# A Nanobody on a Small-Residue Surface of a Nucleotidyltransferase Family Protein

The surface covered by this binder is built largely from small and nonpolar residues. Glycines, alanines, a valine and a proline form shallow ground on the target's helices and an adjoining loop, with acidic side chains and an arginine along its margins. The target is a nucleotidyltransferase family protein from Actinomycetota, and the sequence shown may be one domain of it. The binder is a nanobody, a single antibody domain that reaches its target mainly through three variable loops, CDR1, CDR2 and CDR3.

No binding measurement underlies this account: the structures and the verdicts on each variant are all computed predictions.

Target sequence: MSDCRAVRLAALLRAGGARFEVVGGTARHLAGDPRVPRDLDVAVRPDDVEALAVALGGVGAVLDPARARRLRVLRVDTAYGPLDVFVGAA

Starting nanobody sequence: EVQLVESGGGQVETGGSLRLSCQASGSTSRISIVAWFRQRPGKEREFVATIKRSDGRTTYGSSVKGRFTISRDNAKSTVYLQMNSLKPEDTAVYYCYALLGGSNSWGQGTQVTVSS

Folding the sequences together gives this model.
């Protein structure tokens, strides 16, 4: 199962203290779609953006919480592939 | 720019305690979150604890909750990690991390060794 780098990235971010819902292609893959996603899509609450930023720091990436809240949709490149972040309404 | 210096590491027996310090210098007013991470031998770096500068809210990794306490002294620009009831599994290099909006800073790390 775990050859998928998006699944590995999600596990690393959760171990780093992030709270989020996996959505998009990775969620479909976890539900049985055989297509292996190239990036990780997550939905995160505004109050949880700082925890995501800290977890990303742990894998060598930077996320500005204020920018993420303002833009609501942004991409962060990581050594484990791209992360698309969707910041929900409070 | 922010520089972080950890101290307080060393060797201690199982059940013992240590207090790590992370002193920040430079543009410290820009820091929004300070965190501790650790890297155990042969493992990926893992989250230990955070403290949010604006309100002091803390969070902890599940393996350290109840045993470790993160705190800060604003006058000294210092964040502490009090580590109690130490176990051999806590042996690691401990790193201080600061988030500064769109950038971050890491300390050099301090070794903690818990002997049985």

Residues are numbered sequentially along each chain, so the nanobody numbers do not follow an antibody numbering scheme.

In the starting model, the nanobody's Ile33 (CDR1) packed on the target's Glu50 and Val54, and Thr50 (CDR2) also met Val54. From CDR3, Tyr97 covered the target's Gly57 while Leu99 lay against Ala53 and Pro65. The framework contributed too: Phe37 packed on Val54 and Gly58, Phe47 on Gly16 and Gly17, and Trp106 on Gly57 and Gly58. Each variant below was compared with the running best, meaning the most favored design up to that point.

## 1. Valine in place of Lys52

This CDR2 substitution exchanged a long, positively charged side chain for a short, nonpolar one. The variant was favored by the calculation and became the running best.

Lys52 had made only marginal contact with the target's Glu50, despite their opposite charges. Val52 packed against that residue instead. Elsewhere in CDR2, the binder's Arg57 now formed a salt bridge with Glu50, although it also lay close to the target's Arg69, which carries the same charge. A plausible reading is that Arg57 met the acidic residue's need for a positive partner, leaving position 52 free to supply nonpolar contact.

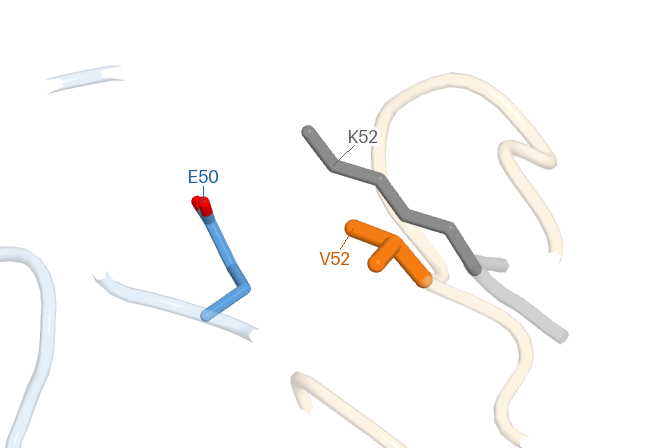
Valine in place of the binder's Lys52, with the old side chain in gray, the new one in orange and the target's Glu50 in blue. Dashes in these pictures mark polar contacts in a single prediction; the text counts only contacts that most of the models share.

## 2. Valine in place of Leu99

Here a CDR3 leucine was shortened to valine, still nonpolar but smaller. The calculation strongly disfavored the variant, and the running best, with Val52, was retained.

Leu99 had packed on the target's Pro65. With valine there, the model did not settle on a trustworthy placement of the nanobody, so no new contacts can be read from it. The lost bulk may have left Pro65 less well covered, but that is an inference from size alone.

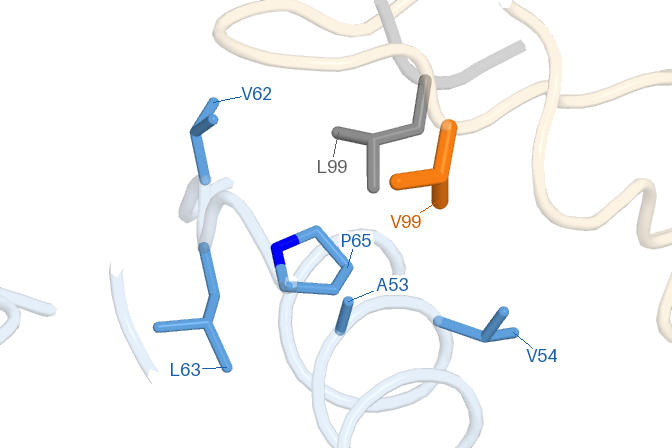
Valine in place of the binder's Leu99, shown with the target's Ala53, Val54, Val62, Leu63 and Pro65.

## 3. Aspartate in place of Gly102

This substitution gave a bare CDR3 glycine a short, negatively charged side chain. The calculation was indifferent to it, and the running best stayed unchanged.

Gly102 had lain at the edge of the interface, with slight contact to the target's Val62 and Asp64. Asp102 touched the same two residues just as lightly. Any benefit from the added polar group may have been offset by placing a negative charge near Asp64, which is also acidic.

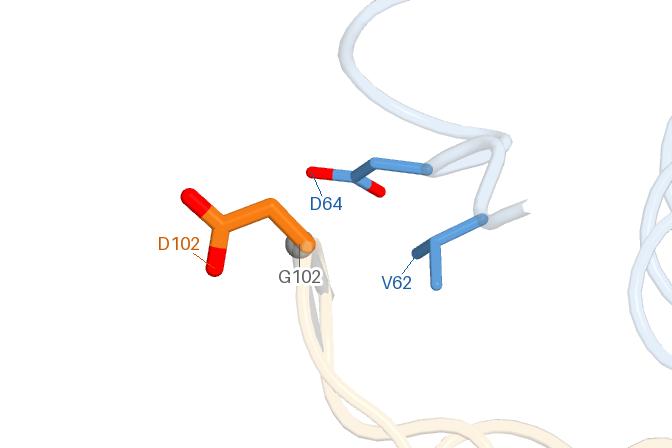
Aspartate in place of the binder's Gly102, beside the target's Val62 and Asp64.

## 4. Asparagine in place of Gly102

The same glycine was now replaced by a side chain close to aspartate in size, but uncharged. This variant was favored by the calculation, and Asn102 was carried forward alongside Val52.

The slight contacts with the target's Val62 and Asp64 remained, joined by an equally slight one with Arg67. Asparagine adds polarity without adding a negative charge, which may suit the neighborhood of Asp64 better than aspartate did. The contacts themselves are too faint to account for the improvement with confidence.

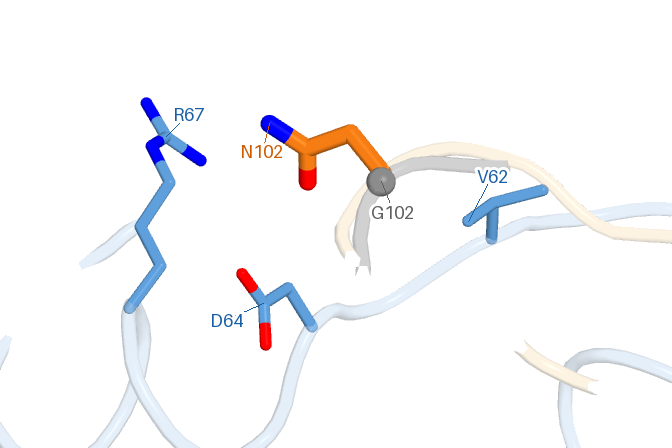
Asparagine in place of the binder's Gly102, beside the target's Val62, Asp64 and Arg67.

## 5. Valine in place of Leu99, with Asn102 present

The shortening of Leu99 was examined again, this time in a nanobody that already carried Asn102. The calculation again strongly disfavored it, so Leu99 stayed in the running best.

The leucine had still been packing on the target's Pro65, and its replacement once more left the model without a dependable binding arrangement. The change at position 102 had therefore not made valine acceptable at position 99. As before, reduced coverage of Pro65 is a reasonable suspicion that the model cannot confirm.

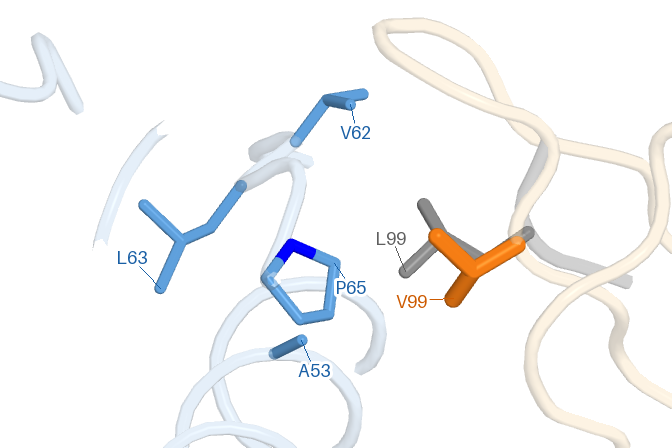
Valine in place of the binder's Leu99 in the Asn102 design, shown with the target's Ala53, Val62, Leu63 and Pro65.

## 6. Threonine in place of Tyr97

This CDR3 substitution removed an aromatic ring and left a small, polar side chain. The variant was strongly disfavored by the calculation, and the running best kept Tyr97.

Tyr97 had packed on the target's Gly57. A glycine has no side chain of its own, so a broad ring from the binder can cover the surface it leaves exposed. Threonine is probably too small to do the same. The predicted complex lost its definition with this change, so the fate of the individual contacts is unknown.

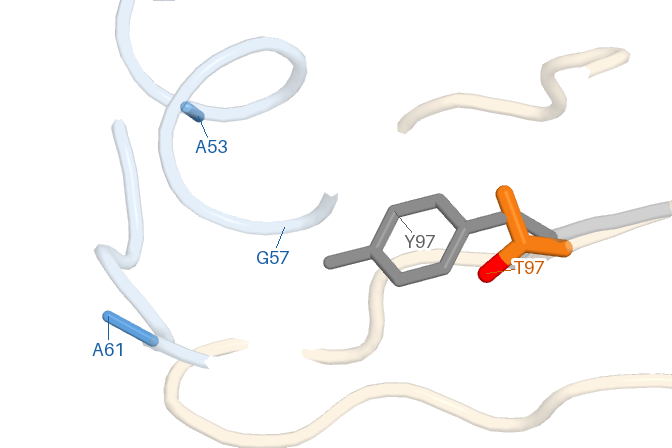
Threonine in place of the binder's Tyr97, laid onto the earlier design's pose, with the target's Ala53, Gly57 and Ala61.

## 7. Glycine in place of Arg57

The substitution stripped a CDR2 arginine of its entire side chain. The calculation strongly disfavored the result, and Arg57 remained in the running best.

That arginine had been well occupied. Its side chain hydrogen-bonded to the backbone of the target's Asp47 and formed a salt bridge with Glu50, while tolerating the like charge of Arg69 nearby. Glycine can supply neither side-chain interaction. Their loss is the likeliest reason for the verdict, although the variant's own placement was too uncertain to show what replaced them.

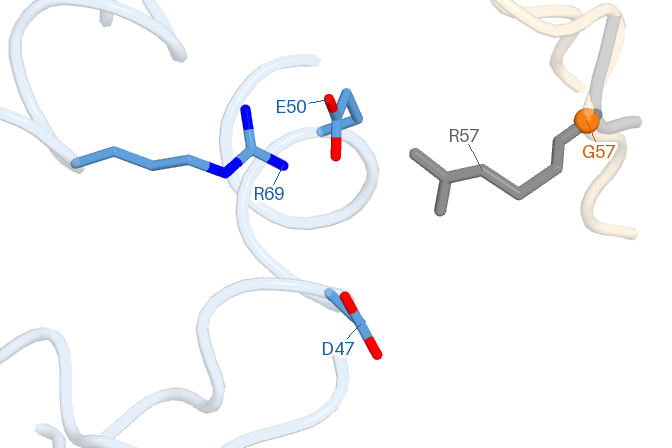
Glycine in place of the binder's Arg57, beside the target's Asp47, Glu50 and Arg69.

## 8. Valine in place of Ile33

This was a conservative CDR1 substitution, from one branched nonpolar side chain to a slightly smaller one. It was favored by the calculation, and Val33 joined Val52 and Asn102 in the running best.

Val33 kept both of isoleucine's partners, packing on the target's Glu50 and Val54. The differences appeared around it: the binder's Ala35 now packed on Val54, and Arg57 packed on Asp47. The smaller side chain may have allowed a closer fit nearby while still covering its own share of the surface.

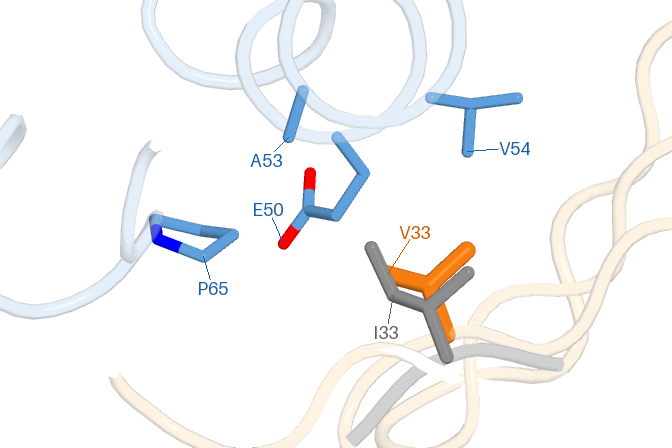
Valine in place of the binder's Ile33, beside the target's Glu50, Ala53, Val54 and Pro65.

## 9. Phenylalanine in place of Leu99

Position 99 now received a larger, aromatic side chain. The calculation strongly disfavored this variant, and the running best again kept Leu99.

Leucine's packing on the target's Pro65 was the contact at stake. With phenylalanine, no reliable arrangement of the two proteins emerged. The ring may simply have been too bulky for this part of the interface. While Tyr97 was its neighbor, then, position 99 had accepted neither the shorter valine nor the larger phenylalanine.

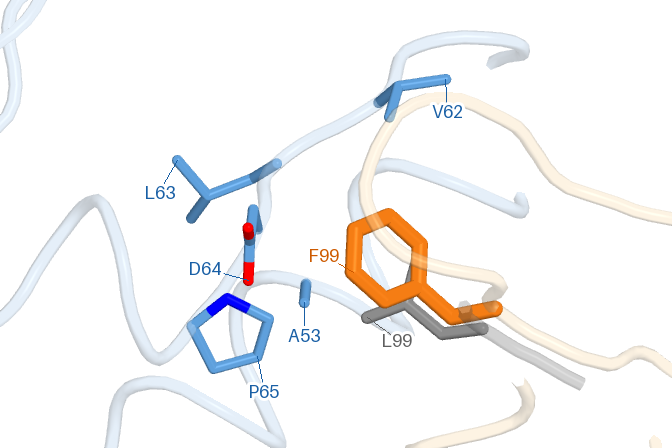
Phenylalanine in place of the binder's Leu99, shown with the target's Ala53, Val62, Leu63, Asp64 and Pro65.

## 10. Phenylalanine in place of Tyr97 and valine in place of Leu99

Two CDR3 substitutions were made together: Tyr97 lost its hydroxyl group but kept its ring, and Leu99 was shortened. The pair was favored by the calculation, and both changes entered the running best.

Tyr97 had packed on the target's Gly57; Phe97 covered Gly57 and Val54. Leu99 had packed on Pro65; Val99 reached both Pro65 and Ala53. Beyond the substituted residues, the binder's Thr59 packed on Gly17, and the side chain of Asn104 hydrogen-bonded to the backbone of Ala61.

Valine at position 99 had failed beside Tyr97, so the two residues appear to depend on each other. One possibility is that the less polar ring suited Val54 and settled in a way that accommodated the shorter neighbor. This variant alone cannot divide the credit between them.

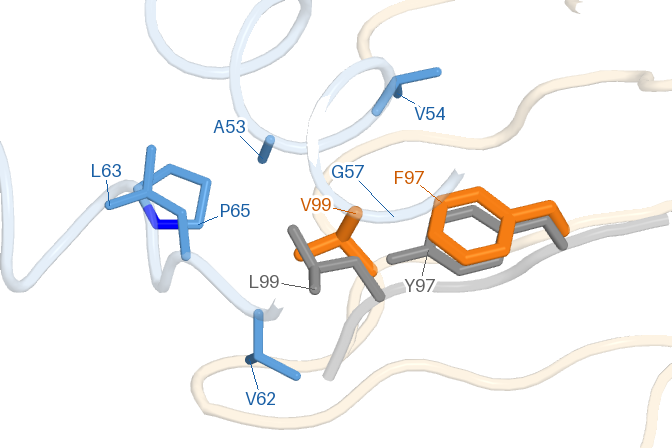
Phenylalanine in place of the binder's Tyr97 and valine in place of Leu99, with the target's Ala53, Val54, Gly57, Val62, Leu63 and Pro65.

## 11. Lysine in place of Gly101

This substitution put a long, positively charged side chain where CDR3 had a glycine. The variant was disfavored by the calculation, and Gly101 was kept.

Gly101 had brushed against the target's Val62, Leu63, Asp64 and Pro65. Lys101 retained only a slight contact with Asp64, and no salt bridge formed despite the opposite charges. The binder's Val99 did gain packing on Val54, but this was evidently not enough. A long side chain may have prevented the close approach that glycine allowed.

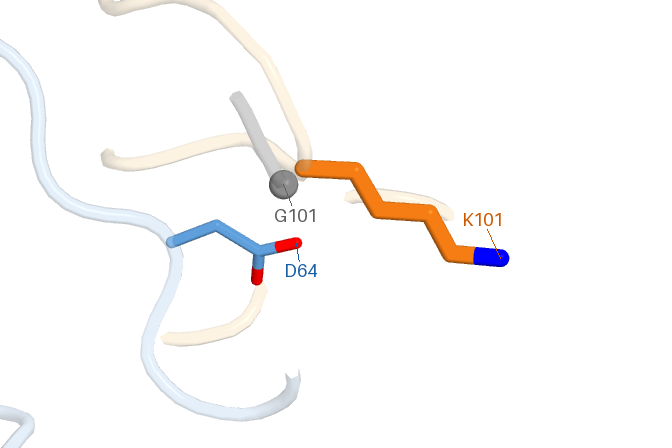
Lysine in place of the binder's Gly101, beside the target's Asp64.

## 12. Leucine in place of Val99

Here position 99 returned to its original leucine while Phe97 stayed in place. The calculation strongly disfavored the variant, so Val99 remained in the running best.

Leu99 packed on the same target residues as valine, Ala53 and Pro65, so its direct contacts do not explain the verdict. The recorded loss was elsewhere: the binder's Thr59 no longer packed on Gly17. Leucine's extra bulk may have fitted poorly beside Phe97. The result also clarified the earlier pair, because Phe97 without Val99 fell well short of the two together.

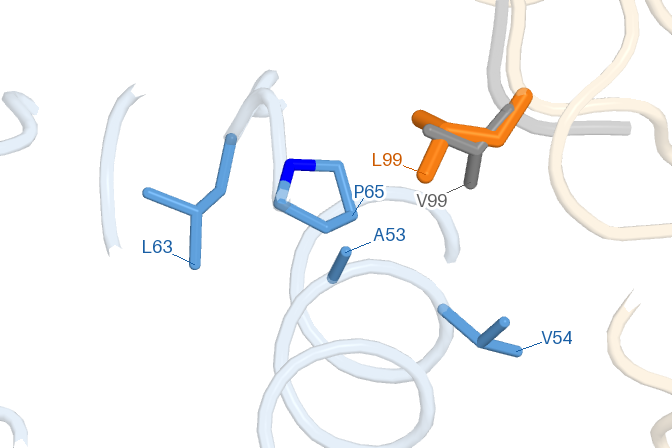
Leucine in place of the binder's Val99, beside the target's Ala53, Val54, Leu63 and Pro65.

## 13. Threonine in place of Asn104

This CDR3 substitution replaced an amide side chain with a smaller one bearing both a hydroxyl and a methyl group. The calculation showed no clear preference, and the running best kept Asn104.

Asn104 had hydrogen-bonded through its side chain to the backbone of the target's Ala61. Thr104 gave up that bond but packed on Val62. Exchanging a polar contact for a partly nonpolar one may have come out roughly even.

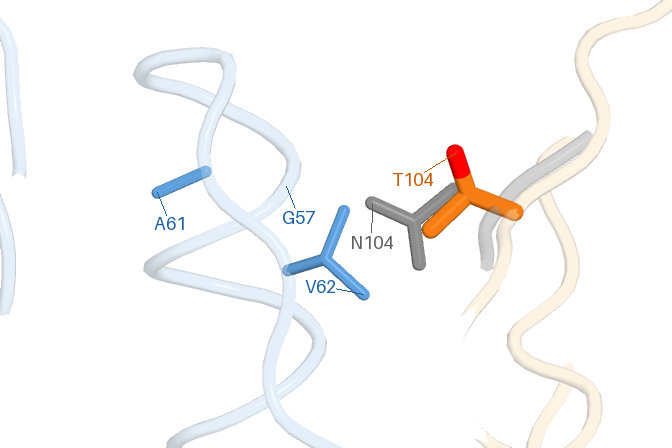
Threonine in place of the binder's Asn104, beside the target's Gly57, Ala61 and Val62.

## 14. Aspartate in place of Arg57

The substitution reversed the charge at position 57, from positive to negative. It was strongly disfavored by the calculation, and Arg57 was retained.

Arg57 had packed on the target's Asp47, hydrogen-bonded to that residue's backbone and formed a salt bridge with Glu50. Aspartate would bring a negative charge toward two acidic residues, so repulsion is a likely cause. Relief from the like charge of Arg69 did not rescue the variant, for which no dependable complex was predicted.

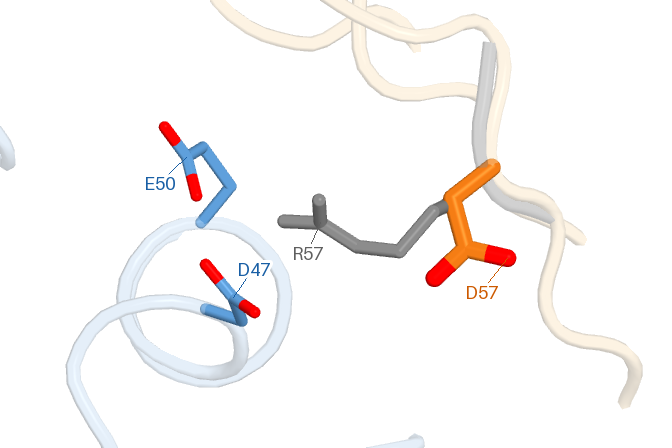
Aspartate in place of the binder's Arg57, laid onto the earlier design's pose, with the target's Asp47 and Glu50.

## 15. Serine in place of Asn102

At the rim of CDR3, asparagine was exchanged for a smaller polar side chain, also uncharged. The calculation placed the variant level with the running best, which kept Asn102.

Both side chains made only slight contact with the target's Val62 and Asp64. Serine's equal standing suggests that asparagine's particular shape was not essential here, and that a small, uncharged polar group may be sufficient.

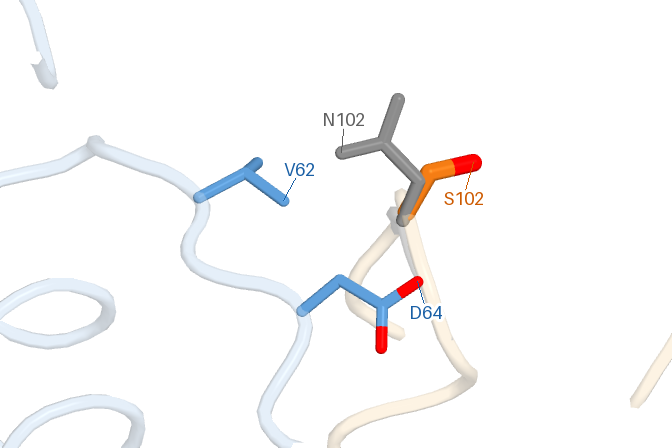
Serine in place of the binder's Asn102, beside the target's Val62 and Asp64.

## 16. Isoleucine in place of Thr50

This CDR2 substitution replaced a small, partly polar side chain with a larger, wholly nonpolar one. The variant was strongly disfavored by the calculation, and Thr50 stayed.

Thr50 had only grazed the target's Val54, whereas Ile50 packed on both Val54 and Ala51. More contact at this position did not make a better design. At the same time, the binder's Thr59 lost its packing on Gly17, so the added bulk may have disturbed the fit nearby.

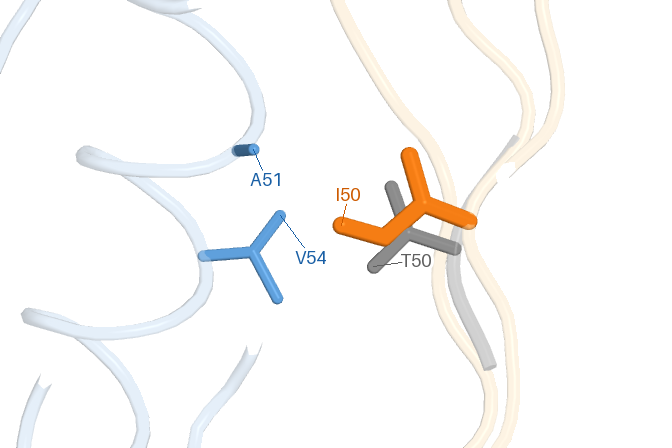
Isoleucine in place of the binder's Thr50, beside the target's Ala51 and Val54.

## The resulting design

The best design overall was the one reached when Phe97 and Val99 were introduced together. It differed from the start by five substitutions: Val33, Val52, Phe97, Val99 and Asn102. The calculation strongly favored it over the starting nanobody, with a confidently predicted interface.

Final nanobody sequence: EVQLVESGGGQVETGGSLRLSCQASGSTSRISVVAWFRQRPGKEREFVATIVRSDGRTTYGSSVKGRFTISRDNAKSTVYLQMNSLKPEDTAVYYCFAVLGNSNSWGQGTQVTVSS

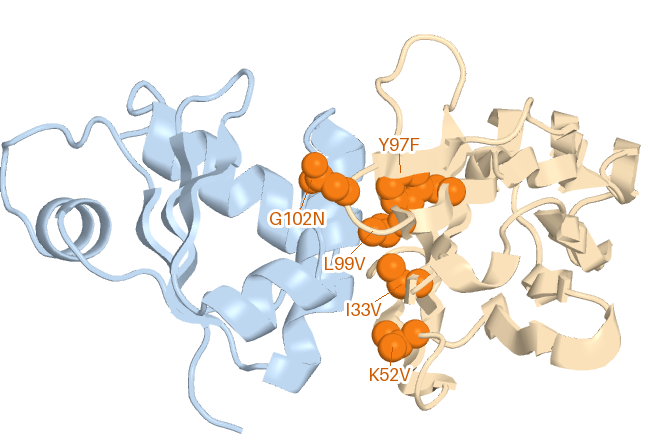
The whole final complex, with the target in pale blue, the nanobody in pale orange and the side chains that differ from the start as orange spheres.

## What this target wants from a binder

The predictions favor compact nonpolar side chains over the target's helical surface, joined by one well-placed positive charge. At positions 33 and 52, valine was preferred to isoleucine and lysine respectively, packing on Glu50 in both cases and also on Val54 from position 33. Position 50 favored modest threonine over isoleucine, a warning that added contact is not always added benefit.

Arg57 is the polar anchor. Its side chain engages Asp47 and Glu50, and the predictions speak strongly against either removing it or reversing its charge.

Positions 97 and 99 should be chosen together. An aromatic residue at 97 suits Gly57, while threonine there was strongly disfavored. Phe97 with Val99 was the best pairing tested. Valine failed beside Tyr97, and leucine fared much worse than valine beside Phe97. Phenylalanine at 99 was tried only beside Tyr97, where it too was strongly disfavored.

Near the target's loop, the predictions favor restraint. Gly101 should not give way to a long lysine. Position 102 favors a small, uncharged polar residue, with asparagine and serine about equal, whereas aspartate offered no gain over glycine. Position 104 accepts either asparagine or threonine. Phe37, Phe47 and Thr59 also contribute packing in the final model, but they were never varied, so their preferred chemistry remains untested.